Fitting a minibinder to a Flavobacteriaceae peptidase

The surface we are covering belongs to a peptidase from Flavobacteriaceae. It is a patch of beta strands bordered by loops, with hydrophobic and polar side chains close together. Our binder is a helical protein of 75 residues.

Here is the target: MRNLIFILLITPLFLIGQAKNSNNYQDDLLNNTGLELRINYKTENKGTPYLYDEWKEGYLVINDSVISPQKKIQIDLEKGELIVGIGEGRGTIIDDKAITGFAITKDNSINKHLYARLEPMQFEDSDRTSHFYEVVSNFQKSDYLIKEEQKYLYDPNKSRGYQTENSFPMEWKKRTYYYIKNSSDKYVKTKLNKKAILKVLADKSREMKSYVGSRKINFKKEEDVVKVLVYYHSL

And the starting binder: GEEEVVKKVVEVLREVEDLGKAFEKVKELVKNVEDPEEVLKRAFEILYDRAEEYDEEKSKNIEFLVFVFRRFFGL

The predicted pose of the binder on its target:
């Protein structure tokens, strides 16, 4: 606050130029990109394609070098699109690769969520383009477990052979895909179960079987899987 | 020395309300130190040792800031 007054007393032109080159440029870039849309949570379908039932507060990471001002964030899980709120239920779709991550800092739980853009070369077998994944850290300071949530529209009438006048509404359903980092620092697709995870970690099978055997690991819990992976990568 | 930088980083993160401003200030503070990661590690340890001074939300924000810095900025 005192700095703004001091700056104004020195050189007005220089102060204007610096503000434009730092914060205003970043804000203009984020505010003037992408397609605009309105989110409507009430449709004829059951559920929504979005990750959250409301806008969440968070931050964008730009070129792994800048954190944006606070933004309203939503994710379309059908299209895999990051949406930044611009007020009154409207948002803009972010398709700029300069956005290298984002963080959700407020939701209905005390948990916070971090998302990173990852490239196909970071995976052993990927047929996907650049995409955002949630980094499942559980505050153990690791990126060894990541996940991607997708939604698809399910038609319950399709399985009934034919439709009647009282057909059931279509429903948005969610799928979660997990990936874990191997000894080559590549992500490998897996499932949250003992057999699938230990298969990826097979190069250290003896040590991992001893570790898991001495502890009550629930491989269905993300937190426990992160602990297993932290141990694996410490060897 | 580095102890003065550690203290300044703790002060910035303790009083921050804006993650972006906090990151830029911390980045400037550690710009010329020999081992920025060690300075930040020590600063984060101090913040954690003082966890009882913060409410639950501020404590979780500090932990999340640490995670974001480590993941994206090599710190």
């Amino acid at each position: 606050m005192r700095n703004l007054i001091f700056i104004l007393l020195i050189t007005p032109l220089f102060l204007i130029g610096q503000a434009k080159n730092s914060n205003n440029y970043q804000d203009d870039l984020l505010n003037n990109t992408g397609l605009e849309l309105r989110i409507n949570y009430k449709t004829e379908n059951k559920g929504t394609p979005y990750l959250y039932d409301e806008w969440k507060e968070g931050y964008l990471v730009i070129n792994d070098s800048v954190i944006s001002p606070q933004k309203k964030i939503q994710i379309d899980l059908e299209k895999g699109e990051l949406i930044v709120g611009i007020g009154e239920g409207r948002g803009t779709i972010i398709d700029d690769k300069a956005i290298t991550g984002f963080a959700i800092t407020k939701d209905n739980s005390i948990n916070k969520h971090l998302y990173a853009r990852l490239e196909p070369m970071q995976f052993e077998d990927s047929d996907r383009t650049s995409h955002f994944y949630e980094v499942v850290s559980n505050f153990q300071k690791s990126d060894y477990l990541i996940k991607e949530e997708q939604k698809y529209l399910y038609d319950p009438n399709k399985s009934r052979g034919y439709q009647t006048e009282n057909s059931f509404p279509m429903e948005w359903k969610k799928r979660t895909y997990y990936y874990i980092k191997n000894s080559s620092d590549k992500y490998v697709k897996t499932k949250l179960n003992k057999k699938a995870i230990l298969k990826v970690l097979a190069d250290k099978s003896r040590e991992m079987k001893s570790y898991v055997g001495s502890r009550k690991i629930n491989f269905k819990k993300e937190e426990d899987v992160v602990k297993v992976l932290v141990y694996y990568h410490s060897l | 020395g580095e102890e003065e930088v550690v203290k300044k980083v703790v002060e910035v993160l303790r009083e921050v309300e804006d993650l972006g401003k906090a990151f830029e200030k911390v980045k400037e503070l550690v710009k010329n130190v020999e081992d920025p990661e060690e300075v930040l590690k020590r600063a984060f340890e101090i913040l954690y040792d003082r966890a009882e001074e913060y409410d639950e939300e501020k404590s979780k924000n500090i932990e999340f800031l640490v995670f974001v810095f480590r993941r994206f900025f090599g710190l």

All structures and binding changes here come from computer prediction, with nothing measured in the lab. Each round mutates the parent, the best binder so far, and is compared with it.

We begin in the binder's fourth helix with p.Lys60Ala, and predicted binding is stronger. The lysine lies against the target's Lys112. Alanine keeps that contact and adds the target's Asn111, while binder Asn61 gains a hydrogen bond to Lys112. Removing one of two neighboring positive charges plausibly helps. Ala60 stays.

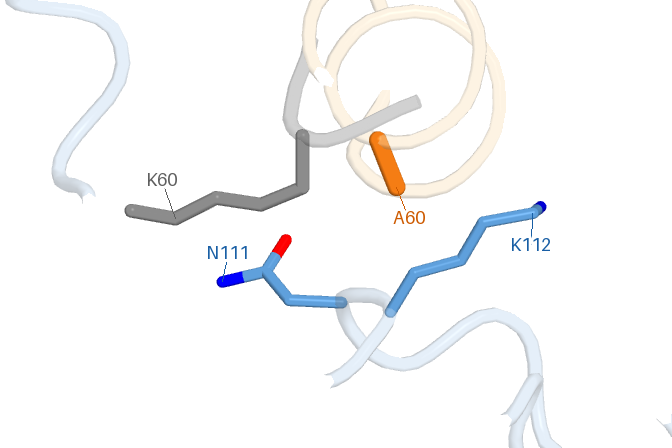
Here is p.Lys60Ala beside target Asn111 and Lys112, with the old side chain gray, the new one orange and target residues blue. In every panel, a dashed line is a polar contact in that particular model; a bond that most other predictions lack is treated as absent in the text.

Round two pairs p.Glu63Asp with p.Leu65Asp, and the predicted effect is strongly negative. The parent's Glu63 hydrogen-bonds to target Ser137 and the backbone of target Phe139, while its Leu65 grazes target Ile67. The variant has no reliable placement, so we cannot read new contacts. A shortened acid or a charge replacing leucine could each be responsible.

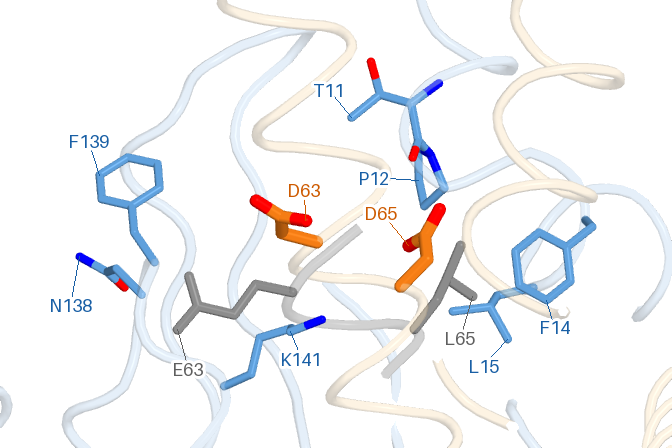
The p.Glu63Asp and p.Leu65Asp variant, with target residues including Asn138, Phe139 and Lys141.

With p.Leu19Ile and p.Arg71Tyr, predicted binding is much weaker. Binder position 19, in the second helix, still touches target Tyr59 and adds target Thr105. Tyrosine cannot keep the arginine's salt bridge to target Asp64, and settles against the target's Ala116 and Asp143 as the binder shifts. The lost charge pair is a suspect, though it is not isolated.

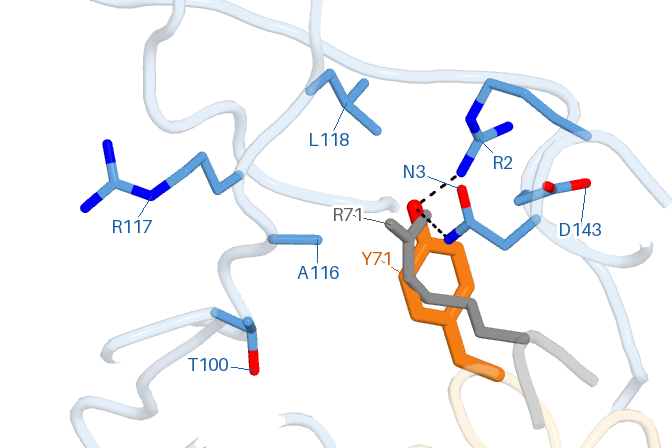
A view of p.Arg71Tyr with target Thr100, Ala116, Arg117 and Asp143.

Next come p.Ile62Thr and p.Arg71Asn, for a large negative predicted effect. The parent's Ile62 only brushes target Phe139, and the variant cannot be placed with confidence. Asparagine is short and neutral, so it cannot replace the salt bridge to target Asp64, though the threonine may also contribute.

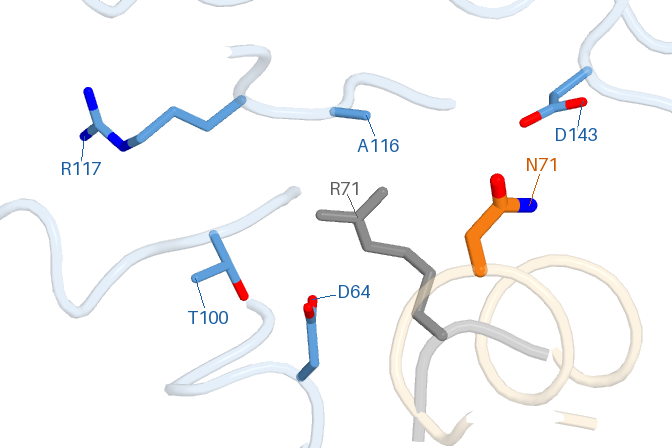
The p.Arg71Asn variant laid onto the parent's pose, near target Asp64 and Thr100.

Combining p.Phe23Gln and p.Ala60Val leaves predicted binding far weaker. In the second helix, Phe23 rests on the target's Ser65 and Ile67; glutamine hydrogen-bonds to their backbone instead. Valine meets target Ile110 and Phe139 in place of Asn111 and Lys112. The binder moves, and its Phe64 leaves target Tyr59 and Val61. The new hydrogen bonds apparently cannot make up for the disturbed packing.

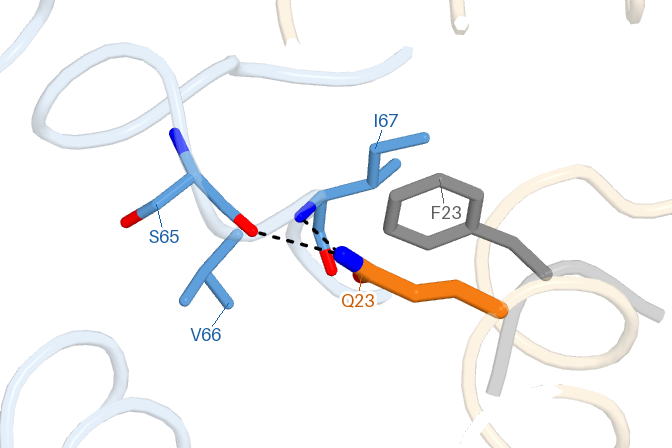
Here p.Phe23Gln appears with target Ser65, Val66 and Ile67.

Round six brings p.Ser59Leu and p.Phe67Trp, and the predicted effect is positive. Leucine, like serine, barely reaches target Phe139. Tryptophan keeps the phenylalanine's contacts with target Leu114 and Ala116 and adds Tyr115. A broader ring may cover this strand better, although the mutations share the credit. Both enter the parent.

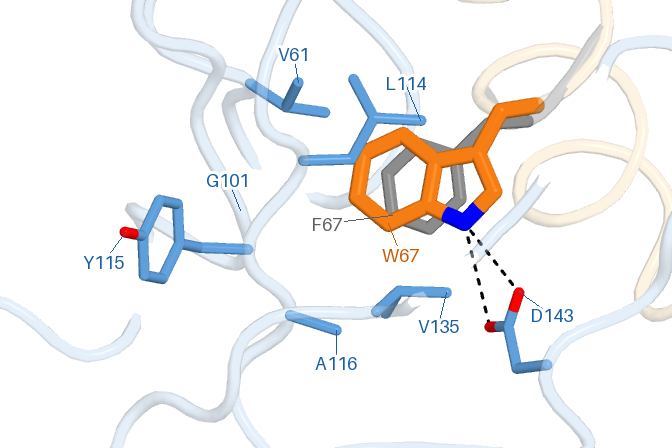
A view of p.Phe67Trp with target Leu114, Tyr115 and Ala116.

Now p.Trp67Phe comes with p.Leu75Ile, and predicted binding weakens. The smaller ring trades target Tyr115 for Val135. Binder position 75, at the chain's end, makes no steady contact with either side chain. That points tentatively toward the ring.

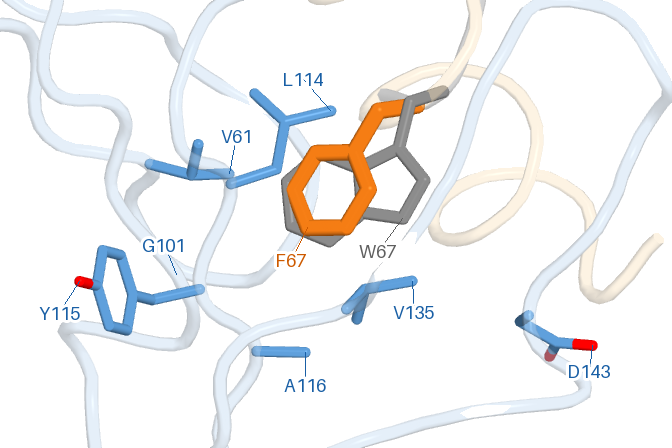
Here is p.Trp67Phe among target Leu114, Tyr115, Ala116 and Val135.

For p.Glu24Thr with p.Phe64Met, the predicted effect is sharply negative. Binder Glu24 only skims target Ser65 and Val66, and threonine loses that touch. Binder Phe64 is central, reaching the target's Tyr59, Val61, Ile67, Ala103, Lys112 and Leu114. Methionine holds on to Ala103, Lys112 and Leu114 alone, and the binder shifts. A flexible chain probably cannot bridge these strands as a flat ring does.

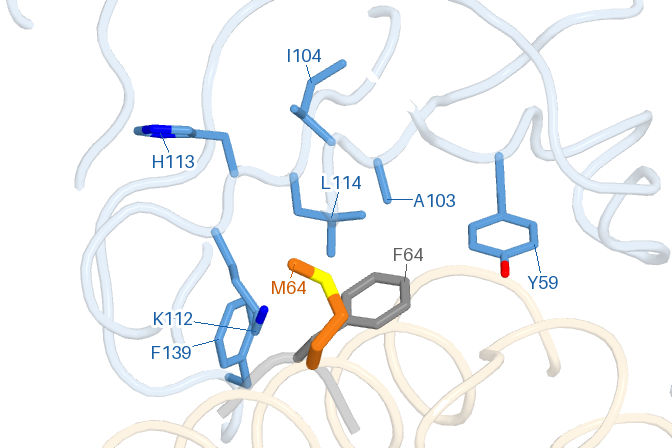
The p.Phe64Met site, with target Tyr59, Ala103, Lys112 and Leu114.

Predicted binding grows stronger with p.Leu19Pro and p.Phe72Arg. Proline keeps the contact with target Tyr59. Arginine turns packing against target Ser65 into a hydrogen bond, which may suit that polar spot, and binder Leu59 now rests on target Phe139. We cannot separate the two mutations, and we carry both forward.

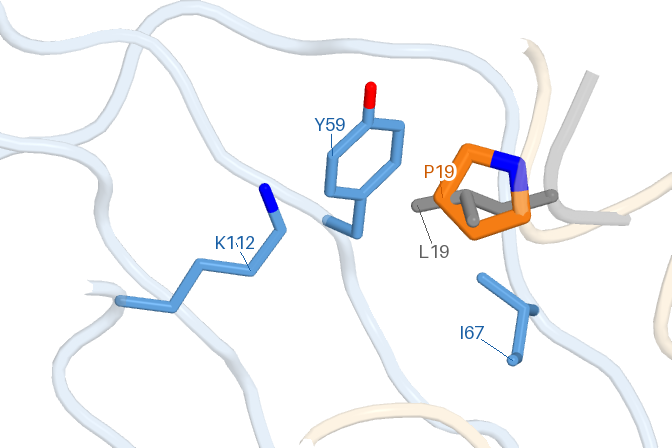
Here p.Leu19Pro is shown with target Tyr59, Ile67 and Lys112.

Round ten tries p.Glu63Asp with p.Arg71Ile, and predicted binding is much weaker. Aspartate forms a salt bridge with target Lys112 but gives up the glutamate's hydrogen bonds to target Ser137 and the Asn138 backbone. Isoleucine still touches target Asp64, without the arginine's salt bridge or its hydrogen bond to the target's Thr100 backbone. Both positions seem to need long polar side chains.

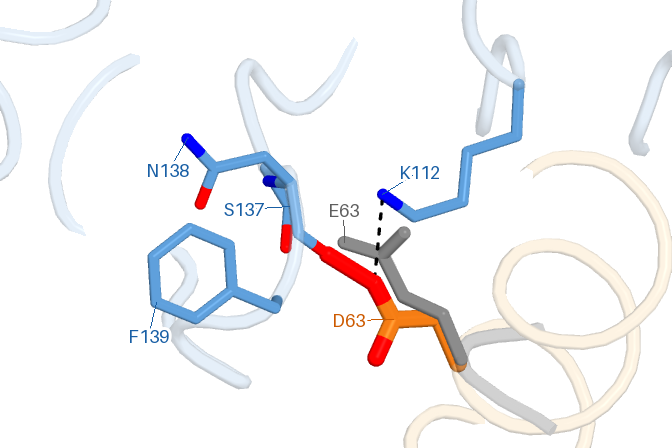
A view of p.Glu63Asp with target Lys112, Ser137, Asn138 and Phe139.

With p.Tyr48Lys and p.Trp67Phe, the predicted effect is roughly neutral. In the third helix, lysine keeps the tyrosine's contact with target Phe139 but loses Gln140. Phenylalanine again swaps target Tyr115 for Val135. So tryptophan is not indispensable, unless the lysine offsets its loss. The parent stays as it is.

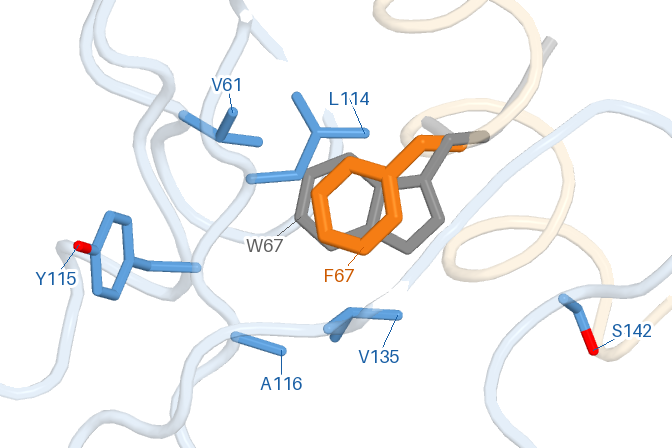
The p.Trp67Phe site, with target Leu114, Tyr115, Ala116 and Val135.

On its own, p.Phe23Thr has a negative predicted effect. Threonine hardly reaches target Ser65 and Ile67, where the ring packs, and binder Arg70 loses its hydrogen bonds to the backbone of target Phe139 and Gln140. This single mutation supports keeping a large hydrophobic group here.

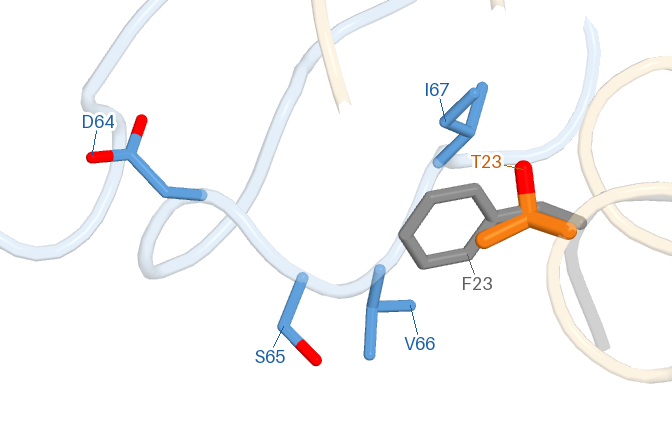
Here is p.Phe23Thr beside target Ser65, Val66 and Ile67.

Then we have p.Glu56Leu and p.Trp67Arg, with far weaker predicted binding. Binder position 56 touches target Ile110 either way. Arginine keeps target Leu114, adds Val135 and hydrogen-bonds to the Ser142 backbone, but leaves Tyr115 and Ala116. The binder shifts, and its Arg70 again loses those backbone bonds. A charge probably fits this hydrophobic patch poorly.

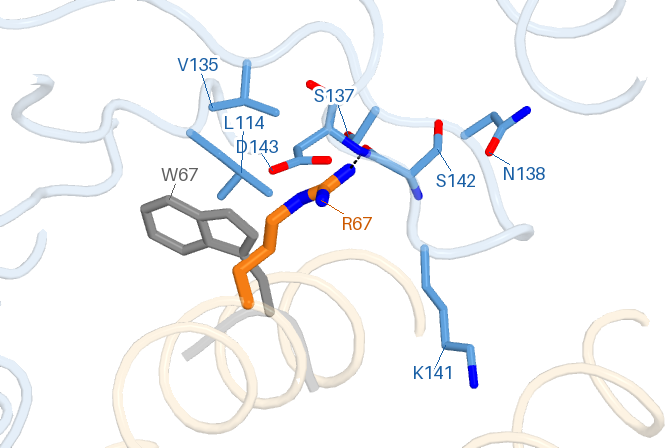
A view of p.Trp67Arg with target Leu114, Val135 and Ser142.

The reversal p.Ala60Lys makes predicted binding weaker. Lysine lies against target Ile110 and Asn111 instead of Lys112, and binder Glu63 loses its hydrogen bond to target Ser137. As in round one, alanine is favored, perhaps because of size, charge or both.

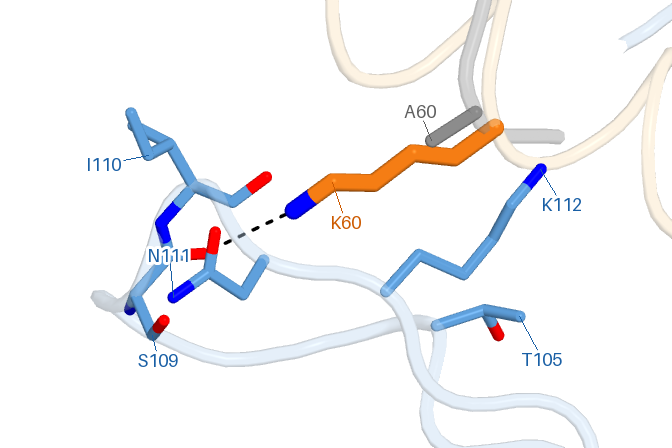
Here p.Ala60Lys appears with target Ile110, Asn111 and Lys112.

In the third helix, p.Phe44Leu gives a negative predicted effect. The phenylalanine just grazes target Phe139, leucine makes no steady contact, and binder Arg70 loses its bond to the target's Gln140 backbone. These small changes explain little; the ring may support the binder's own fold.

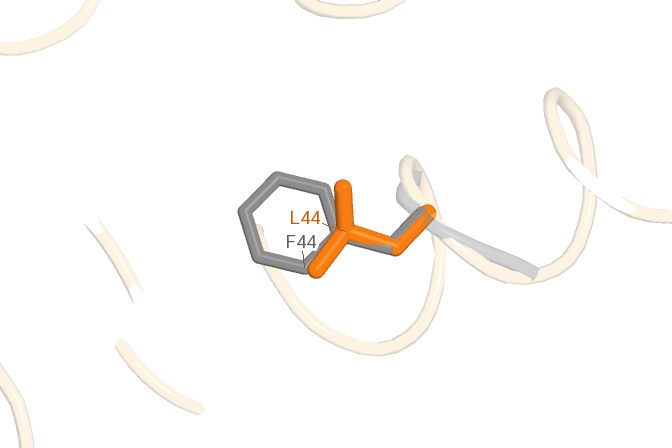
The p.Phe44Leu site, with no target residue close enough to be drawn.

Pairing p.Trp67Phe with p.Val68Ile makes predicted binding much weaker. Phenylalanine makes its familiar exchange of target Tyr115 for Val135. Isoleucine keeps the valine's contacts with target Val61 and Ile67 and adds Asp64, while binder Arg70 loses both backbone bonds. Since Phe67 accompanies milder outcomes elsewhere, crowding at binder position 68 is a reasonable inference.

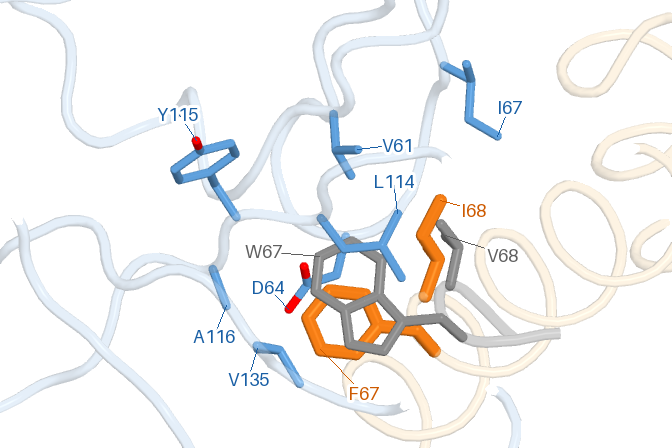
The p.Trp67Phe and p.Val68Ile pair, with target Val61, Asp64, Ile67 and Leu114.

The best design is therefore the one from round nine, carrying p.Leu19Pro, p.Ser59Leu, p.Lys60Ala, p.Phe67Trp and p.Phe72Arg. Its predicted binding is far stronger than the starting binder's, and its interface is confidently modelled.

Here is its sequence: GEEEVVKKVVEVLREVEDPGKAFEKVKELVKNVEDPEEVLKRAFEILYDRAEEYDEEKLANIEFLVWVFRRRFGL

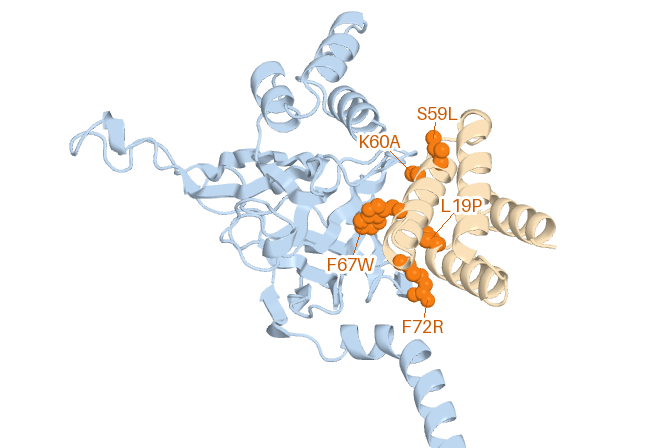
The whole final complex, with the target pale blue, the binder pale orange and the side chains that differ from the start as orange spheres.

So what does this target want? The predictions favor a hydrophobic center on its strands: binder Phe64 bridging them, Phe23 and a compact Val68 against target Ile67, and an aromatic ring at binder position 67, tentatively tryptophan, over target Leu114. Beside target Lys112, they favor a small, neutral Ala60.

Around that center they favor long polar side chains: binder Glu63 reaching target Ser137, Arg70 holding the backbone of target Phe139 and Gln140, Arg71 pairing with target Asp64, and Arg72 bonding to target Ser65. Binder Pro19 and Leu59 add packing on target Tyr59 and Phe139, respectively.

Although much of the evidence comes from paired mutations, the predictions argue against shortening binder Glu63, neutralizing Arg71, enlarging Ala60 or Val68, and replacing the rings at binder positions 23, 44, 64 and 67 with nonaromatic side chains.